An arginine on a β-strand, flanked by hydrophobic side chains and lying near acidic loops, marked the binding site on the target, a bacterial HicA family toxin of a type II toxin-antitoxin system. All structures and changes in binding described here were computed from modelled interfaces rather than measured.

The target sequence was: MTKLPRLKGQELIAALRKAGFEVLRVKGSHHFLQHPDGRRTVVPVHRGETIGPGLMGKILSDCEITPEELLKLL

The starting antibody Fv was: VH: QVQLQQSGAELVKPGASVKLSCKASGYDITDLISQWVKQRPGQGLEWIGEIDLFIRIINYNQKFKGKATLTVDTSSSTAYMQLSSLTSEDSAVYYCANTKKSPEYWGQGTTLTVSS VL: DVVMTQTPLSLPVSLGDQASISCRSSQSVVYSFGRNAVHWYLQKPGQSPKLLIYKTSNRASGVPDRFSGSGSGTDFTLKISRVEAEDLGVYFCSQYYNYTSTFGGGTKLEIK

Co-folded model of the target and the binder:
Amino acid sequence: MTKLPRLKGQELIAALRKAGFEVLRVKGSHHFLQHPDGRRTVVPVHRGETIGPGLMGKILSDCEITPEELLKLL
Amino acid sequence: QVQLQQSGAELVKPGASVKLSCKASGYDITDLISQWVKQRPGQGLEWIGEIDLFIRIINYNQKFKGKATLTVDTSSSTAYMQLSSLTSEDSAVYYCANTKKSPEYWGQGTTLTVSS
Amino acid sequence: DVVMTQTPLSLPVSLGDQASISCRSSQSVVYSFGRNAVHWYLQKPGQSPKLLIYKTSNRASGVPDRFSGSGSGTDFTLKISRVEAEDLGVYFCSQYYNYTSTFGGGTKLEIK
Repeated sequence: MTKLPRLKGQELIAALRKAGFEVLRVKGSHHFLQHPDGRRTVVPVHRGETIGPGLMGKILSDCEITPEELLKLL
Repeated sequence: QVQLQQSGAELVKPGASVKLSCKASGYDITDLISQWVKQRPGQGLEWIGEIDLFIRIINYNQKFKGKATLTVDTSSSTAYMQLSSLTSEDSAVYYCANTKKSPEYWGQGTTLTVSS
Repeated sequence: DVVMTQTPLSLPVSLGDQASISCRSSQSVVYSFGRNAVHWYLQKPGQSPKLLIYKTSNRASGVPDRFSGSGSGTDFTLKISRVEAEDLGVYFCSQYYNYTSTFGGGTKLEIK
């Protein structure tokens, strides 16, 4: 929690792409990402809004990325 | 308790199509990644493909593109695999299974026999 | 496509022996924070496969600690420290790479 950065959806997607995730499709605000090794998540992108800490935790869990690892991708 | 119940054995003629089913109970099928696996008698396992309703994708083993079509009916909690243009090479036991959600569950298998 | 090569094809043992099964992947996936993950299954006669080890070294729920997995890159190993009768059957490794899952050819663990 205290180490989680406040990111907008597009910033998180850019970080996840550095980790090898690909945007597969977009429907509404929902960006669907998958990694060639089978990890998958959904990132909402709302203009001007940061991702809340609960959703950030879920996305990082889906991606198996720690807050420390995420910071290295920024 | 999650269970995957597959449809019964099928005996079909070459050139026909068949639709195999895999009903999930005890779990929300939209939280499952439904995958399908082929096993010919005395042989290993071949992955056919998967359907993930959460991320809304379908991935196929290239070998089975055009042969297999995966769908899910969320109202009945049932995954389906249609196999087309059947040949004797399609005679096998077919398993459905979930993946990426622990614990992993497998159906009991459906035997398909393609015989003239 | 990935080819998973399992050795040996047949592994005769006595109860209480240690068993070691090897799985080699034709490709190594290198991603930032990525995982070279191999899964191991046991299929007993007349049964569906059952997950034993996921992501190389994690035991699935209910799997005894005599089962262990290890490896990295292209080379992965399943070990059984003391084989019991319930461990007999065919073992498969698998890997998910480039949106495709691939199984090894299997190793039959049987009493000599």

Numbering is sequential along each chain. Antibody residues are labelled VH or VL, and unlabelled residues belong to the target.

## Variant 1

VH Ile57Val shortened a CDR-H2 side chain resting on Leu24 and Arg40, while VH Lys100Tyr altered a CDR-H3 residue with no stable contact. Predicted binding was stronger than in the starting design, and this variant became the parent sequence. VH Val57 kept only Leu24, and VH Tyr100 remained unengaged. VH Phe54 gained packing on Arg40 and VH Ile55 on Leu24, although VH Glu50 lost its salt bridge to Arg40. The smaller valine may have let its neighbours settle closer.

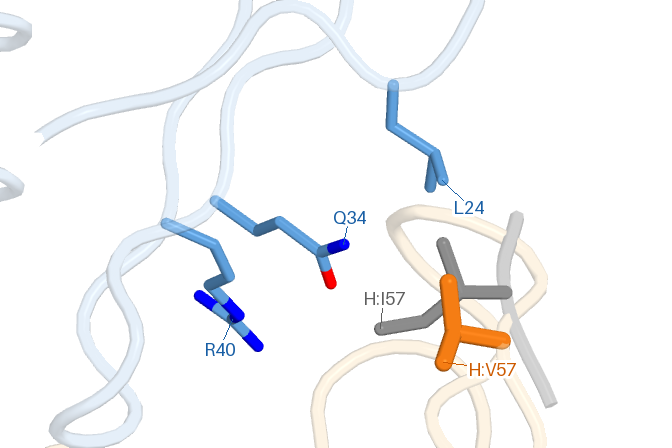
VH Ile57Val near Leu24, Gln34 and Arg40, with the old side chain gray, the new one orange and target residues blue. Each close-up shows one of several predicted models, with close polar atoms joined by dashes; the text counts only contacts that most of the models share.

## Variant 2

VH Ile55Asn replaced a residue packed against Leu24, Phe32 and Arg40, and VL Tyr96Phe one lying along Pro36 to Gly38. The pair was a predicted loser for binding. VL Phe96 preserved its packing, whereas VH Asn55 retained only Phe32 and a backbone hydrogen bond to Arg25. A polar amide probably suited this hydrophobic patch poorly.

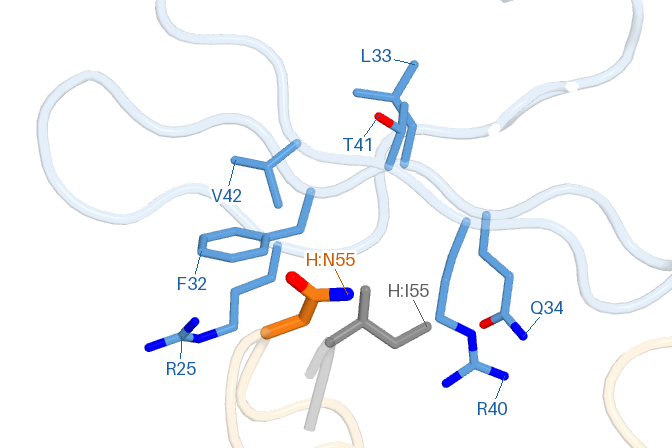
VH Ile55Asn near Arg25, Phe32 and Arg40.

## Variant 3

VH Phe54Lys removed a ring covering Arg40 to Val42, and VL Tyr31Asp another covering His35 to Asp37. The computed effect on binding was neutral. VL Asp31 formed a salt bridge with Arg39, while VH Lys54 approached the like-charged Lys58. New charge pairing may have offset the lost packing.

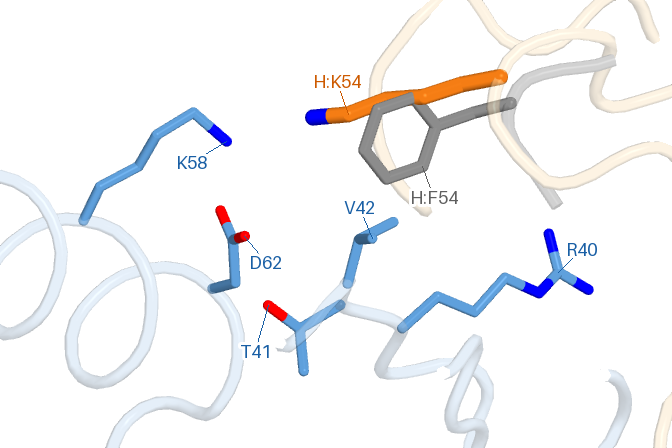
VH Phe54Lys near Arg40, Val42, Lys58 and Asp62.

## Variant 4

VH Phe54Lys again removed the ring over Arg40 to Val42, now alongside VH Ile33Val, VL Ser32Ile and VL Ala37Arg, whose original residues only grazed Arg40, Lys18 and Ala19, and Asp37, respectively. Predicted affinity rose, and all four mutations entered the parent sequence.

VL Arg37 formed salt bridges with Asp37 and Glu64 despite the nearby Arg39, and VH Lys54 paired with Desp62's carboxylate. VL Ile32 packed against Ala19, while VH Val33 stayed peripheral. Matching the acidic loops plausibly helped, although no mutation was isolated.

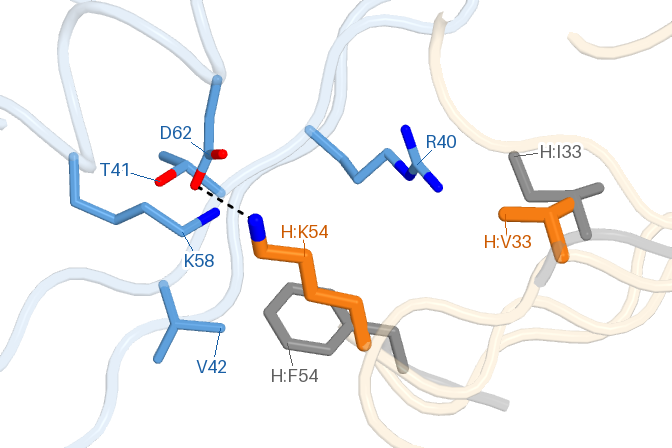
VH Phe54Lys and VH Ile33Val with Arg40, Val42, Lys58 and Asp62.

## Variant 5

VL Tyr31Lys replaced the ring over His35 to Asp37. VL Tyr99Arg replaced one that lay along Gln34 to Pro36, in a residue hydrogen-bonded to Glu22 and the Pro36 backbone. Modelled binding was weaker than in the parent sequence. VL Lys31 kept only His35, and VL Arg99 scarcely reached the target. Flexible cations were probably poor substitutes for rings around Pro36.

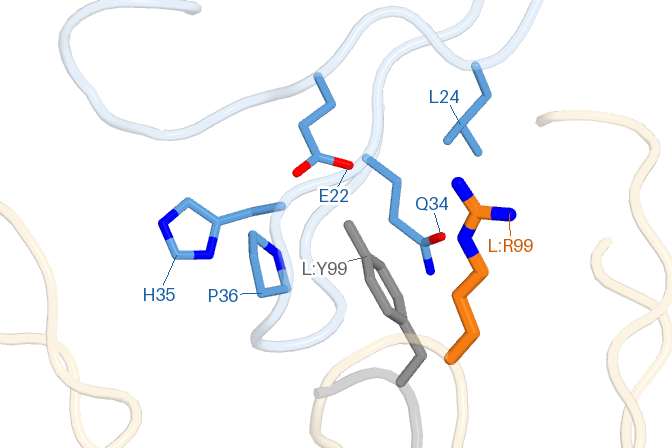
VL Tyr99Arg near Glu22, Gln34, His35 and Pro36.

## Variant 6

VL Arg37Tyr removed the partner of Asp37 and Glu64, and VL Tyr31Leu the ring over His35 to Asp37. VH Val33Gln and VL Gly34Ser altered marginal contacts near Arg40 and Arg39, respectively. This set was predicted to be a heavy loser. VL Tyr37 hydrogen-bonded to Glu64 but could not form salt bridges, and the other new residues only brushed the target. Lost charge pairing and packing probably both contributed.

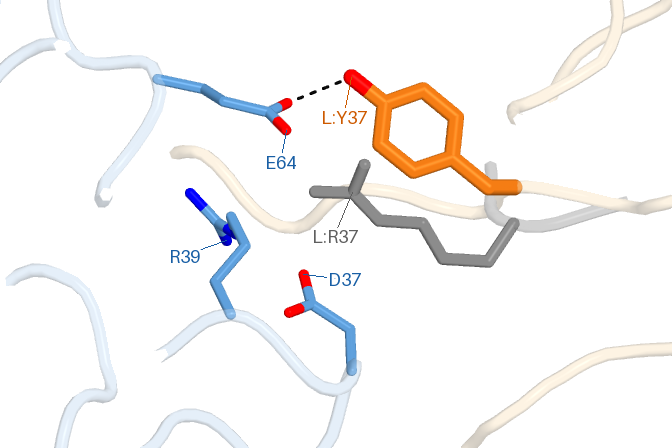
VL Arg37Tyr near Asp37, Arg39 and Glu64.

## Variant 7

VL Tyr31Asp again replaced the ring over His35 to Asp37, this time with VL Tyr97Leu at a position that skimmed Pro36. The predicted effect was favorable, and both mutations were carried forward.

VL Asp31 paired with Arg39, though close to Asp37, and VL Leu97 packed against Asp37. VL Arg35 gained a salt bridge to Glu69, and VH Glu50 regained Arg40. Because VL Asp31 had also appeared in the neutral variant 3, any benefit from it probably depended on the accompanying residues.

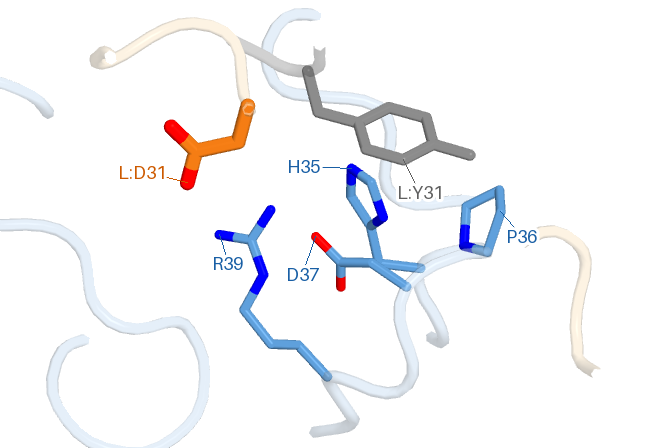
VL Tyr31Asp near His35, Pro36, Asp37 and Arg39.

## Variant 8

VH Arg56Gly changed a residue near Lys27 with a backbone hydrogen bond to Arg25, and VL Thr56Val one without a lasting contact. Predicted affinity remained at parity. VH Gly56 made only glancing contact with Arg25. Relief of repulsion from Lys27 may have balanced that loss.

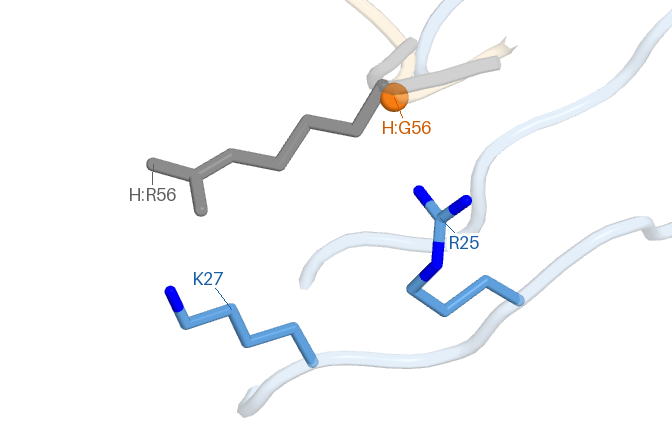
VH Arg56Gly near Arg25 and Lys27.

## Variant 9

VH Ser102Asp and VL Val30Leu altered residues that did not consistently reach the target. Binding was predicted to be about as strong as in the parent sequence. Neither new residue engaged the target. The salt bridge from VH Lys54 to Asp62 disappeared, suggesting that it contributed little.

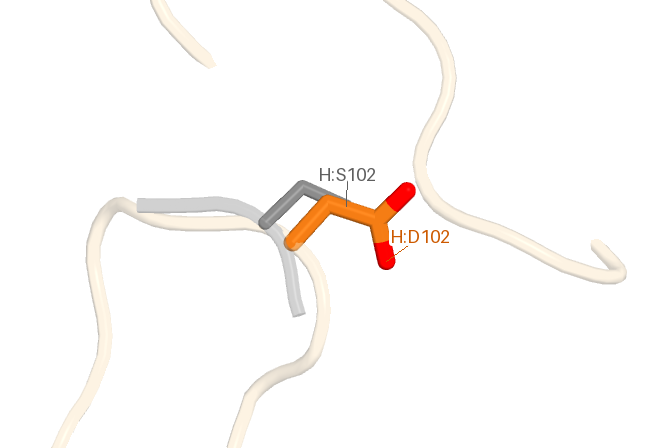
VH Ser102Asp, with no target residue close enough to be drawn.

## Variant 10

VH Asp52His removed a carboxylate paired with Arg40, and VL Arg35Lys changed the residue holding Glu69 and the Glu64 backbone. The pair lost heavily in predicted binding. No reliable complex emerged, so new contacts could not be assigned. Histidine lacks the negative charge and lysine the broad hydrogen-bonding group of arginine, so either could have been responsible.

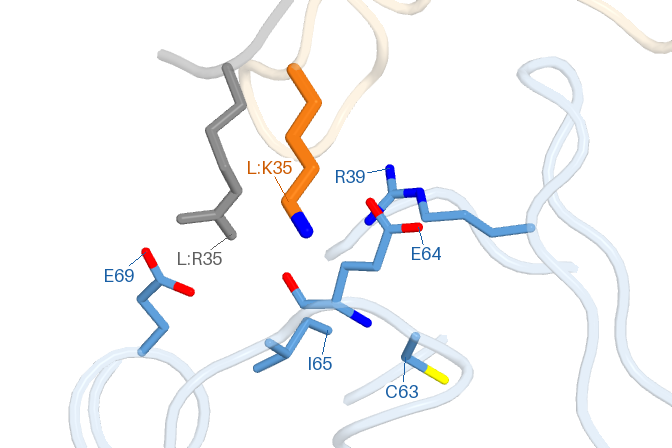
VL Arg35Lys, superimposed on the parent pose, near Arg39, Glu64 and Glu69.

## Variant 11

VH Asp52Gly and VH Lys54Glu replaced partners of Arg40 and Asp62. VL Phe33Arg removed a ring lying on Glu69 and Leu73, and VL Tyr99Ala the ring along Gln34 to Pro36. The computed effect was severely detrimental. The antibody could not be placed with confidence, perhaps because charge pairing and aromatic packing were removed together.

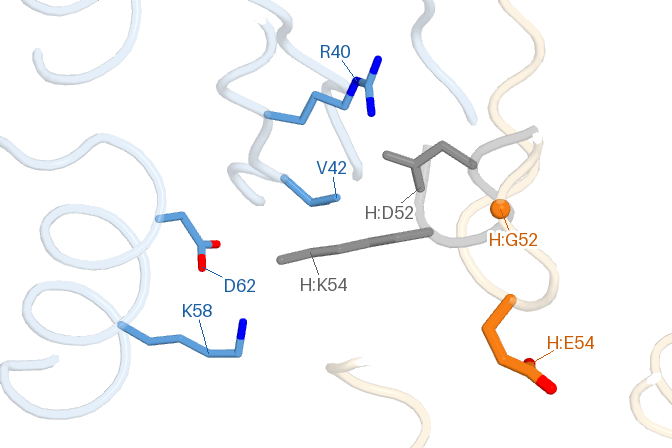
VH Lys54Glu and VH Asp52Gly, superimposed on the parent pose, near Arg40, Lys58 and Asp62.

## Variant 12

VL Tyr96Lys replaced a residue spanning Pro36 to Gly38 and hydrogen-bonded to Arg40, and VL Leu97His one resting on Asp37. Predicted affinity was essentially unchanged. VL Lys96 kept only Asp37, and VL His97 grazed Pro36. New packing of VH Lys54 on Arg40 and VH Ile55 on Gln34 may have compensated.

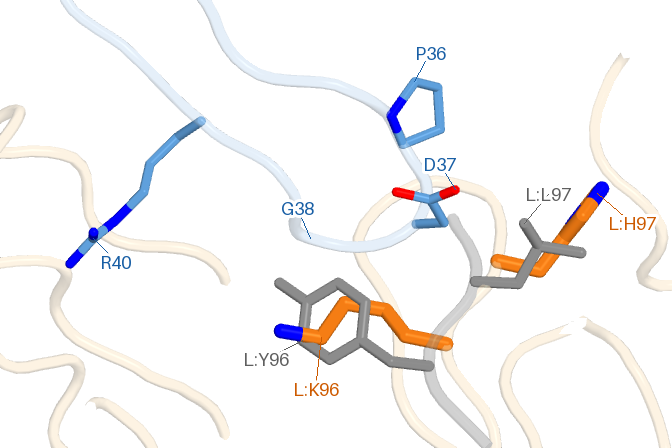
VL Tyr96Lys and VL Leu97His near Pro36, Asp37, Gly38 and Arg40.

## Variant 13

VH Lys54Leu removed the partner of Asp62, and VL Leu97Val shortened a side chain on Asp37. VH Tyr100Phe and VL Ser101Ile changed unengaged positions. Modelled binding was about as strong as in the parent sequence. VH Leu54 packed against Arg40 and Val42, while VL Val97 lost Asp37. VH position 54 apparently could trade a salt bridge for hydrophobic contact.

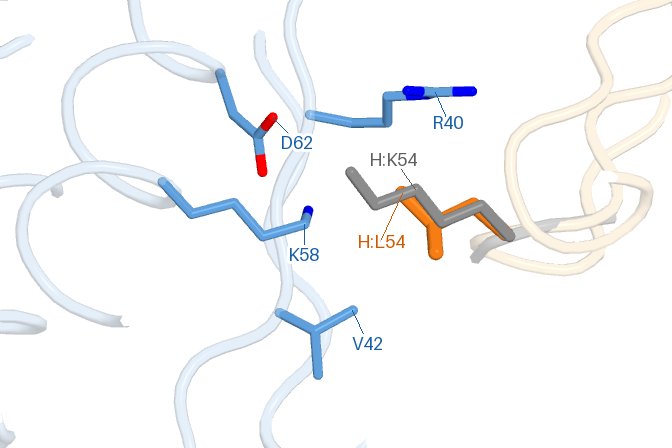
VH Lys54Leu near Arg40, Val42, Lys58 and Asp62.

## Variant 14

VL Ile32Asp changed the residue against Ala19, and VL Tyr99His the ring along Gln34 to Pro36. The combination was a loser in predicted binding. VL Asp32 kept Ala19 and hydrogen-bonded to the Gly20 backbone, but VL His99 lost His35, and VH Glu50 and VL Tyr96 released Arg40. Either the smaller ring or a charge beside Ala19 may have been costly.

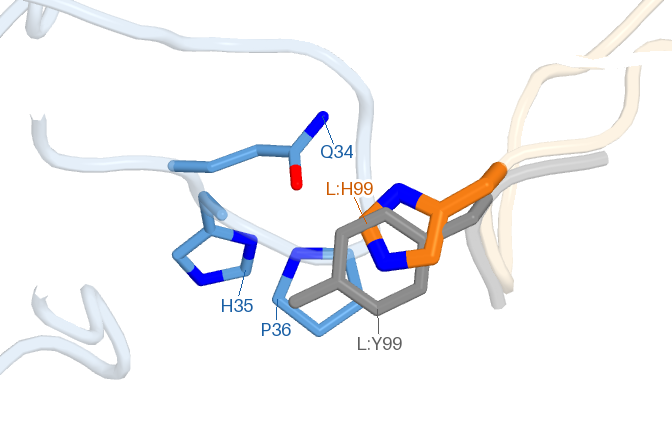
VL Tyr99His near Gln34, His35 and Pro36.

## Variant 15

VH Lys54Leu, VL Arg35Ile and VL Arg37Ala removed the cations facing Asp62, Glu69, Asp37 and Glu64, while VL Leu97His replaced a contact with Asp37. The predicted effect was strongly detrimental, and no dependable pose was obtained. Since VH Leu54 and VL His97 had each appeared in neutral variants, loss of the VL arginines was the likeliest cause.

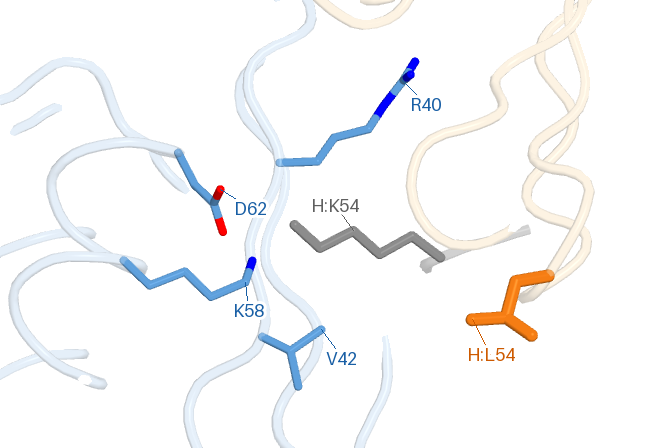
VH Lys54Leu, superimposed on the parent pose, near Arg40, Val42, Lys58 and Asp62.

## The resulting design

Variant 7 was the best overall, with a confidently modelled interface and far better predicted binding than the starting design. It carried Ile33Val, Phe54Lys, Ile57Val and Lys100Tyr in VH, and Tyr31Asp, Ser32Ile, Ala37Arg and Tyr97Leu in VL.

Its sequence was: VH: QVQLQQSGAELVKPGASVKLSCKASGYDITDLVSQWVKQRPGQGLEWIGEIDLKIRVINYNQKFKGKATLTVDTSSSTAYMQLSSLTSEDSAVYYCANTYKSPEYWGQGTTLTVSS VL: DVVMTQTPLSLPVSLGDQASISCRSSQSVVDIFGRNRVHWYLQKPGQSPKLLIYKTSNRASGVPDRFSGSGSGTDFTLKISRVEAEDLGVYFCSQYLNYTSTFGGGTKLEIK

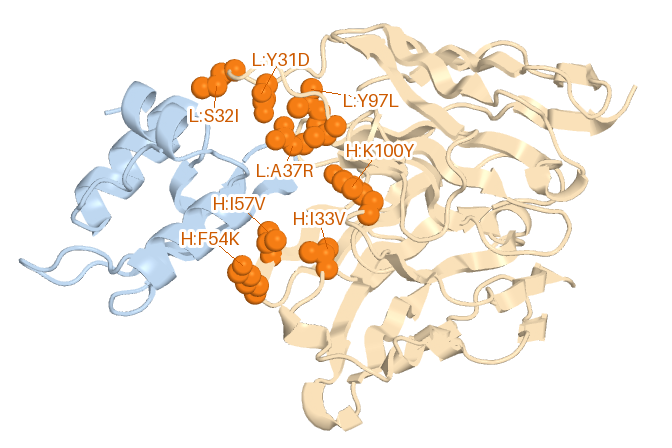
The final complex, with the target pale blue, the antibody pale orange and mutated side chains as orange spheres.

Because mutations always came in groups, preferences at single positions remained inferences. The predictions favored matched charges: arginines at VL 35 and 37 facing Asp37, Glu64 and Glu69, aspartate at VH 52 against Arg40 and, in a suitable background, aspartate at VL 31 against Arg39. They also favored aliphatic side chains at VH 55 and 57 over Phe32 and Leu24 and at VL 32 on Ala19, with tyrosine at VL 99 along Gln34 to Pro36. VH 54 and 56 and VL 96 and 97 tolerated varied chemistry. The changes to avoid, by these predictions, were removing the VL arginines or VH Asp52, making VH 55 polar, and replacing VL Tyr99.